Nanobody variants against CutA1

The target was CutA1, a divalent ion tolerance protein from Methanocella: MFSVVYIICRDMEEAGRIARALVEERLVACANCDVVRSVYRWGGRIEEDSEVSIVCKTTTDRVPEVVKRVKEMHSYELPCITWWSLDGGYQPYLDWVREETLPGHETKGR

The starting nanobody, numbered sequentially along the chain, was: QVQLQESGGGLVQPGGSLRLSCAASGFTISKAAMSWVRQAPGEGREWVSDILRNSDKTFYADSVKGRFTIARDNVKNTLYLLMDSLKSDDTAVYYCARNINTHGSRKAHMFTHWGQGTQVTVSS

Structures and binding outcomes alike came from computational prediction, and none was measured.

1. The first candidate carried K57R in the binder's CDR2, where the lysine formed salt bridges with target D11 and E13. It ranked about level with the starting design, which remained the current lead. Arginine kept both bridges, suggesting that either positive side chain suited this acidic patch.

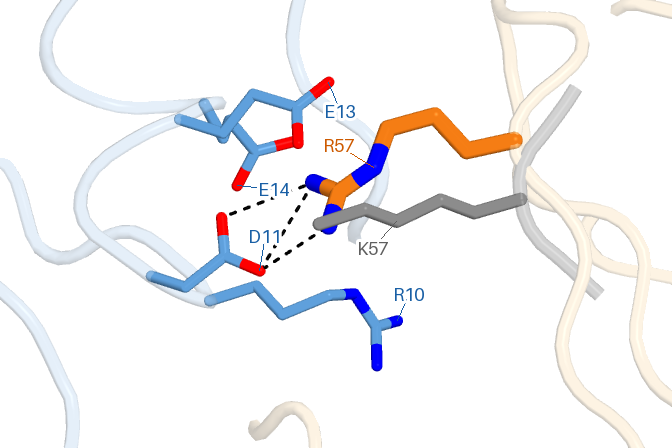
K57R beside target D11 and E13, with the old side chain in gray, the new one in orange and target residues in blue. Throughout, dashed lines are the polar contacts of just the one model drawn; the description keeps to bonds found in a majority of the models.

2. R53V was paired with A108I. Binder R53 hydrogen-bonded to the backbone of target K71 and H74 and lay against S75 and E77, while A108 in CDR3 touched target W42. The pair gave a predicted loss. No reliable pose emerged, but valine's side chain cannot donate hydrogen bonds, which may have contributed.

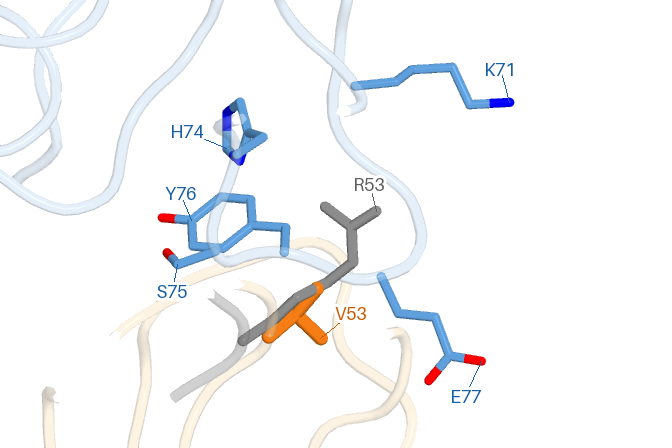
R53V near target K71, H74, S75 and E77.

3. R53Q altered the same arginine, alongside N101M and H103L. Binder N101 touched target Y76 and bonded to the backbone of E77 and L78; binder H103 rested on target Y40 and hydrogen-bonded to E51. This candidate ranked far lower. It could not be placed with confidence, possibly because several polar contacts were disturbed at once.

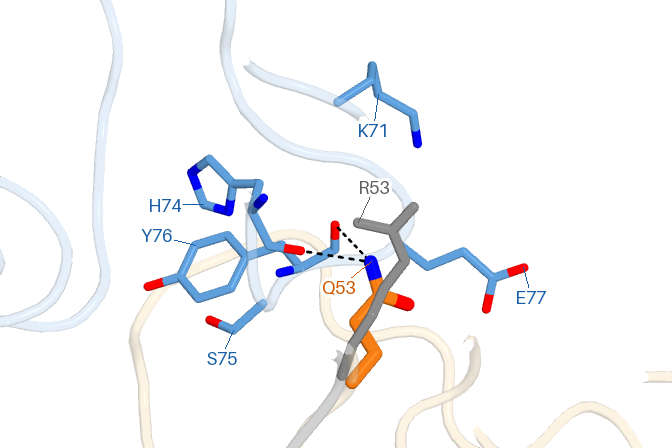
R53Q with target K71, H74 and S75.

4. A33T, N54P and T102P changed one residue in each CDR. A33 had no steady partner, N54 hydrogen-bonded to the backbone of target E72 and H74, and T102 touched target L78. The result was a predicted gain, and all three entered the current lead. T33 bonded to the target's S75 backbone, P54 lay against target M73, and P102 met target W42 as well as L78. The added hydroxyl and stiffer loops against nonpolar surfaces may have helped, though no change was isolated.

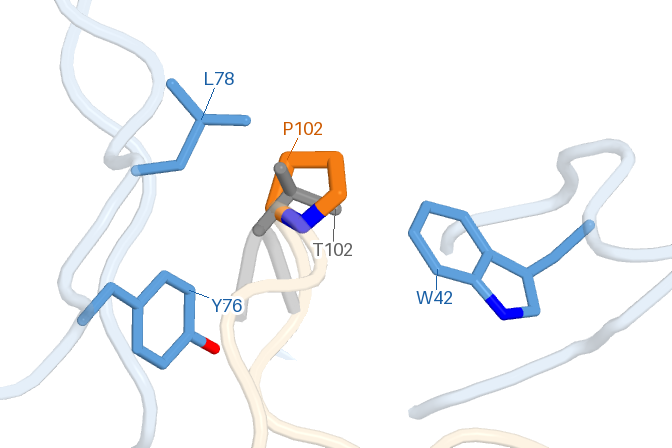
T102P among target W42, Y76 and L78.

5. Next came T33I, R53E and N99R. T33 and R53 bonded to the target backbone at S75 and H74 respectively, and N99 only grazed target E77. A large predicted loss followed, with no dependable pose. Plausibly, isoleucine removed a useful hydroxyl, and glutamate put negative charge near backbone carbonyls and target E77.

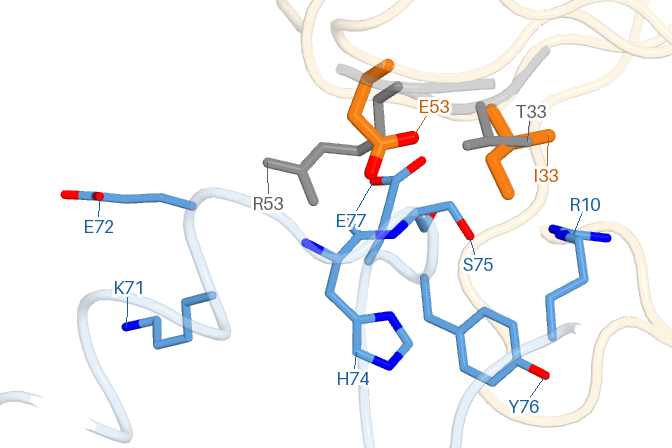
R53E and T33I laid onto the earlier design's pose, near target H74, S75 and E77.

6. L52W, P102M and H103R enlarged three binder residues. L52 sat against target R10 and S75, P102 against W42 and L78, and H103 against Y40 and E51. The candidate was expected to be a much weaker binder. Its placement was uncertain, so crowding and the loss of proline's rigidity were only possible explanations.

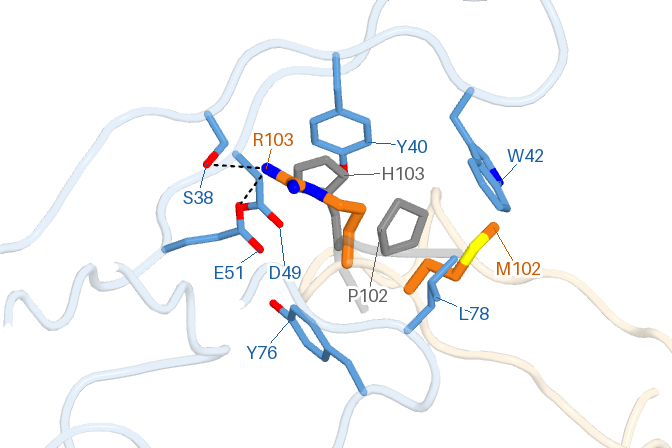
H103R and P102M with target Y40, W42, E51 and L78.

7. R98H replaced the CDR3 arginine that formed a salt bridge with target E77. It ranked lower than the current lead. Histidine still touched and hydrogen-bonded to E77, but the bridge was gone, as was binder I100's contact with that glutamate. A shorter, mostly neutral side chain probably could not substitute for a full positive charge.

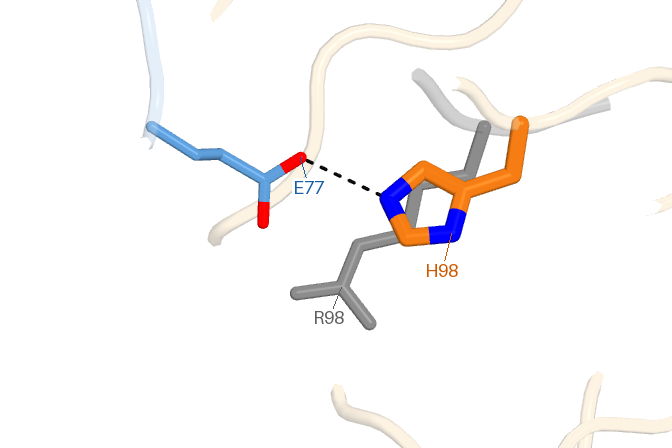
R98H beside target E77.

8. R53Y and M110F put aromatic rings at two sites. R53 contacted target H74 and S75, while M110 in CDR3 lay across target strand residues Y40, W42 and E47. This was a far poorer predicted binder. No trustworthy pose was obtained; rigid rings may have fitted badly where flexible chains had been.

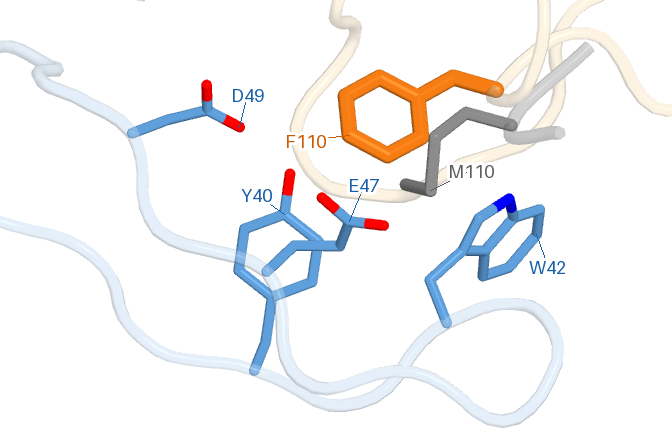
M110F near target Y40, W42 and E47.

9. T33S, I100V and M110L were conservative changes. T33 bonded to the target's S75 backbone, I100 leaned on target E77, and M110 covered target Y40, W42 and E47. Together they produced a predicted loss. Serine kept the hydrogen bond, but V100 only brushed W42 and E77, and L110 no longer reached Y40, so reduced packing was a likely cause.

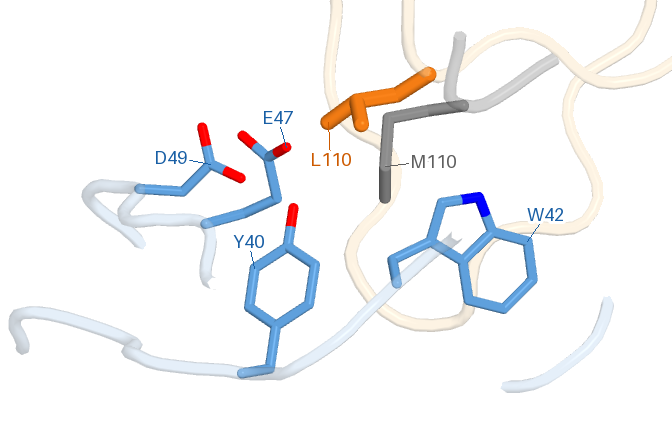
M110L with target Y40, W42 and E47.

10. N101G removed a CDR3 side chain that now rested on target W42. The candidate ranked higher and became the current lead. G101 itself made little contact, but the backbone of binder H109 gained a hydrogen bond to target W42. The bond to target Y76 shifted from binder H103 to G104, and H103 stopped packing against target E51. Glycine's backbone freedom probably let the surrounding loop settle more favorably.

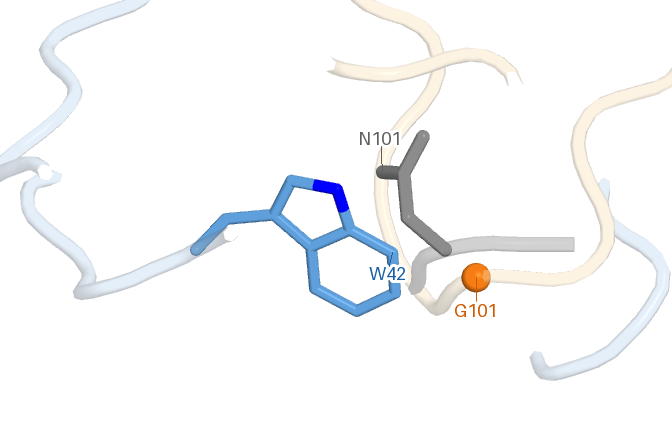
N101G beside target W42.

11. I100L and M110L changed the residues lying against target E77 and against target Y40 and W42, respectively. The pair was expected to make a weaker binder. L100 retained E77, while L110 touched W42 and E47 but again missed Y40. Losing that aromatic contact may have outweighed new polar contacts elsewhere, although I100L could also have contributed.

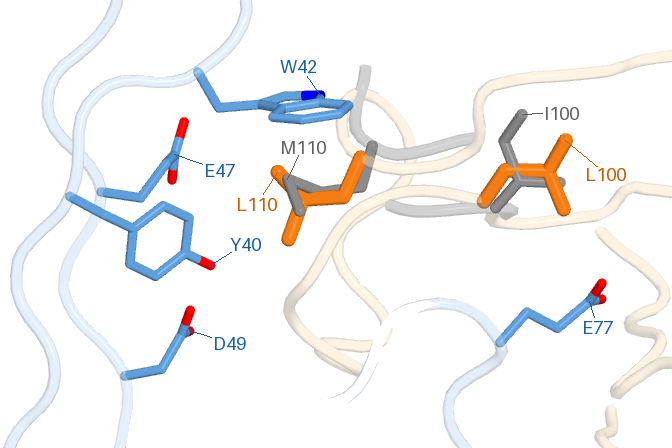
M110L and I100L with target Y40, W42 and E77.

12. T33S returned with R98K and P102K, at positions contacting the target's S75 backbone, E77, and the W42 and L78 pair, respectively. The predicted loss was large, and the binding geometry was unresolved. R98K at least preserved the charge, whereas P102K brought a flexible, charged chain to a nonpolar patch, making it a plausible but unproven cause.

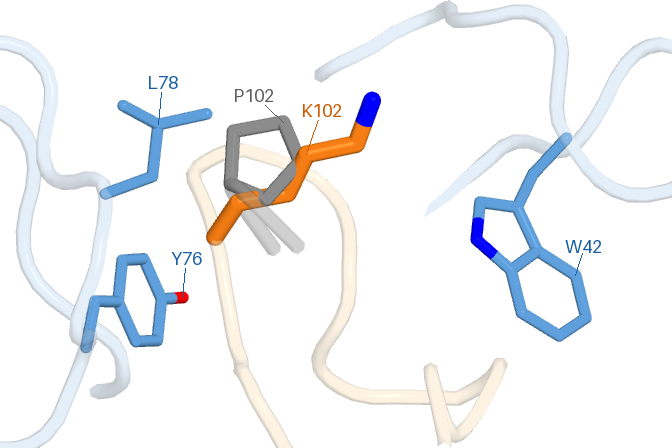
P102K among target W42, Y76 and L78.

13. L52S shortened the CDR2 residue that lay against target R10 and S75. The ranking was essentially unchanged, and the current lead kept leucine. Serine scarcely reached S75, but target R10 gained a salt bridge with binder D50 and contact with binder R106, which may have compensated.

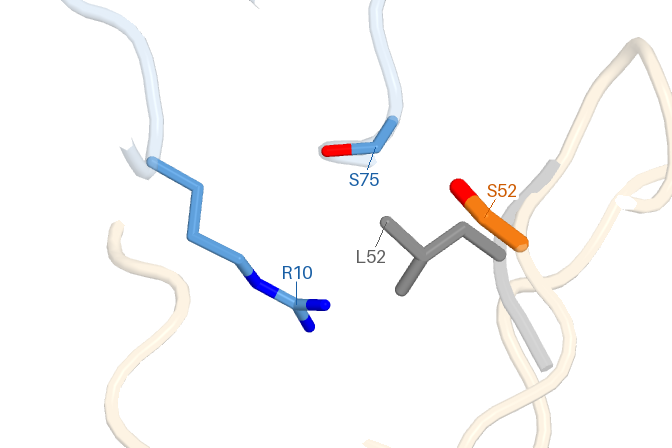
L52S near target R10 and S75.

14. L52Y was combined with P54L and I100R. L52 touched target R10 and S75, P54 touched M73, and I100 touched E77. The combination ranked lower, even though R100 formed a salt bridge with target E77. Y52 kept only S75, L54 met target E72 instead of M73, and binder R53 and H109 lost hydrogen bonds to target Y76 and R45, respectively. These shifts perhaps cost more than the bridge supplied.

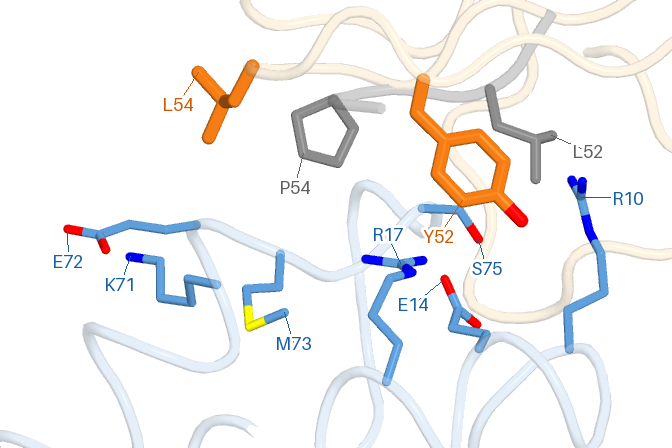
L52Y and P54L with target R10, E72, M73 and S75.

15. P54Q and P102Y replaced the prolines resting on target M73 and on target W42 and L78. A much poorer predicted binder resulted. Q54 bonded to the target's E72 backbone, and Y102 kept only L78. Binder G104 lost its bond to target R10, and binder H109 let go of target R45, suggesting that one or both prolines had supported the loops' shape.

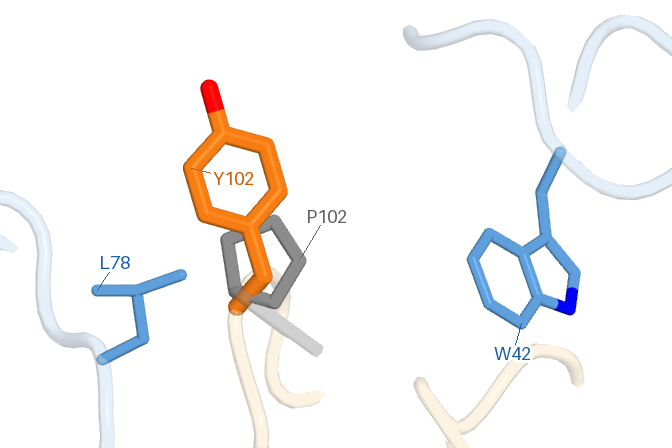
P102Y beside target W42 and L78.

16. P102Y was tried again, with K31R and S105M. P102 contacted target W42 and L78, whereas K31 only skimmed target E77, and S105 target Y40 and D49. This candidate ranked far below the current lead. Y102 kept both partners, M105 reached W42, and R31 stayed marginal. However, binder G104 and H109 lost their backbone bonds to target R10 and W42, so the added bulk may have displaced CDR3.

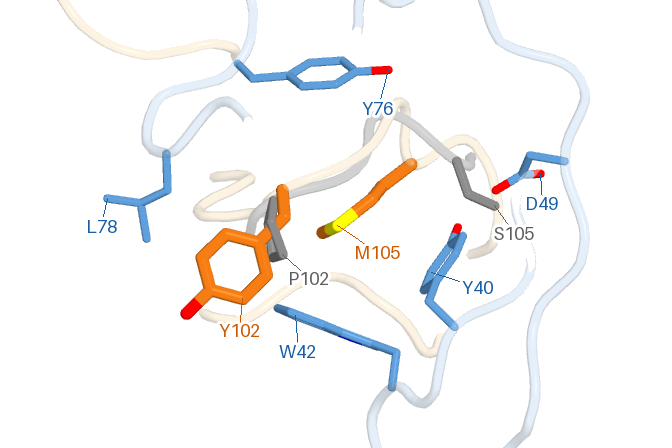
P102Y and S105M with target Y40, W42, D49 and L78.

17. H109N changed a CDR3 histidine that lay against and hydrogen-bonded to target R45 and E47, with its backbone bonded to W42. There was no clear predicted gain or loss, and the change was not kept. Asparagine preserved everything except the hydrogen bond to R45, which therefore seemed dispensable.

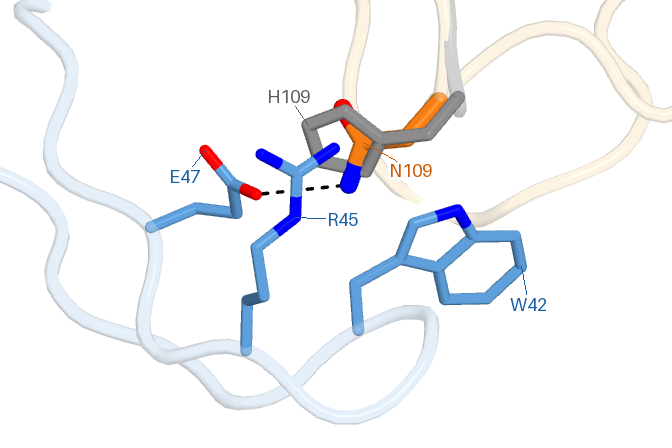
H109N near target W42, R45 and E47.

18. S55R was paired with K57R. S55 lightly touched R17 in a target helix, and K57 formed a salt bridge with target E13. The candidate was expected to be a stronger binder and became the current lead. R57 bridged both target D11 and E13, while R55 packed against target R17 despite their like charges. Either the restored D11 bridge or the new packing could have helped; K57R alone had made no clear difference, but in a design where lysine already reached D11.

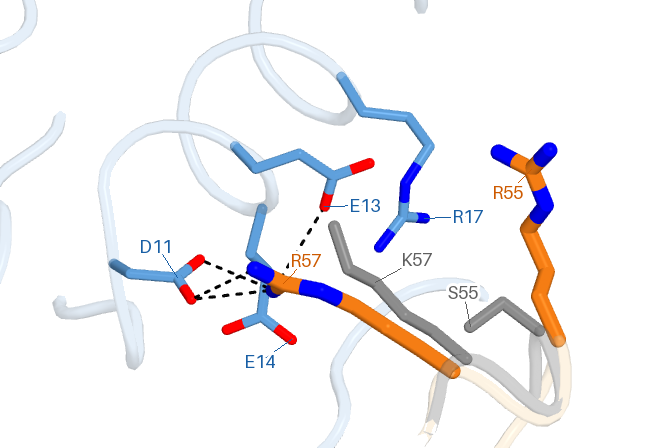
K57R and S55R with target D11, E13, E14 and R17.

Candidate 18 was the best overall and ranked far higher than the start. It carried A33T, N54P, S55R, K57R, N101G and T102P: QVQLQESGGGLVQPGGSLRLSCAASGFTISKATMSWVRQAPGEGREWVSDILRPRDRTFYADSVKGRFTIARDNVKNTLYLLMDSLKSDDTAVYYCARNIGPHGSRKAHMFTHWGQGTQVTVSS

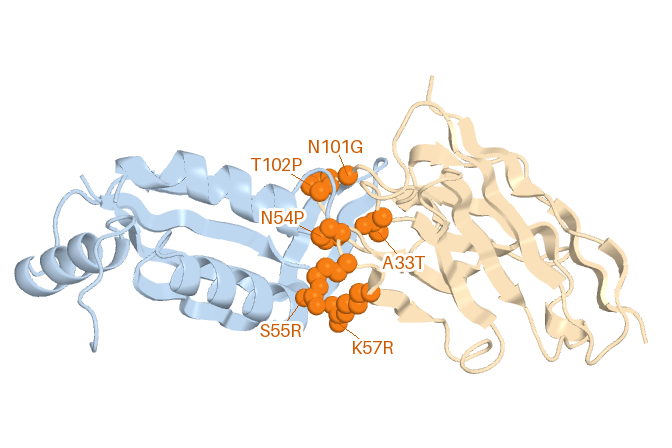
The whole final complex, with the target in pale blue, the binder in pale orange and side chains that differ from the start as orange spheres.

The predictions favored a binder that met the target's acidic residues with positive charge: R98 against target E77, and R57 against target D11 and E13. Along the target backbone from K71 to S75, they favored hydrogen-bond donors, namely binder R53 and a small hydroxyl side chain at 33. The target's Y40, W42 and L78 surface was best covered by binder P102, H103 and M110, with H103 also bonding to target E51. Binder P54 and I100 added packing against target M73 and E77. Loop shape appeared to matter too, with glycine preferred at 101 and backbone bonds made by binder G104 and H109. Serine was tolerated at binder position 52, and asparagine at 109.

The predictions disfavored removing the charge at binder position 98. They also disfavored candidates that replaced R53, I100 or M110, or put a long or bulky side chain at 102, although those changes were only tested in combinations and their individual costs remained uncertain.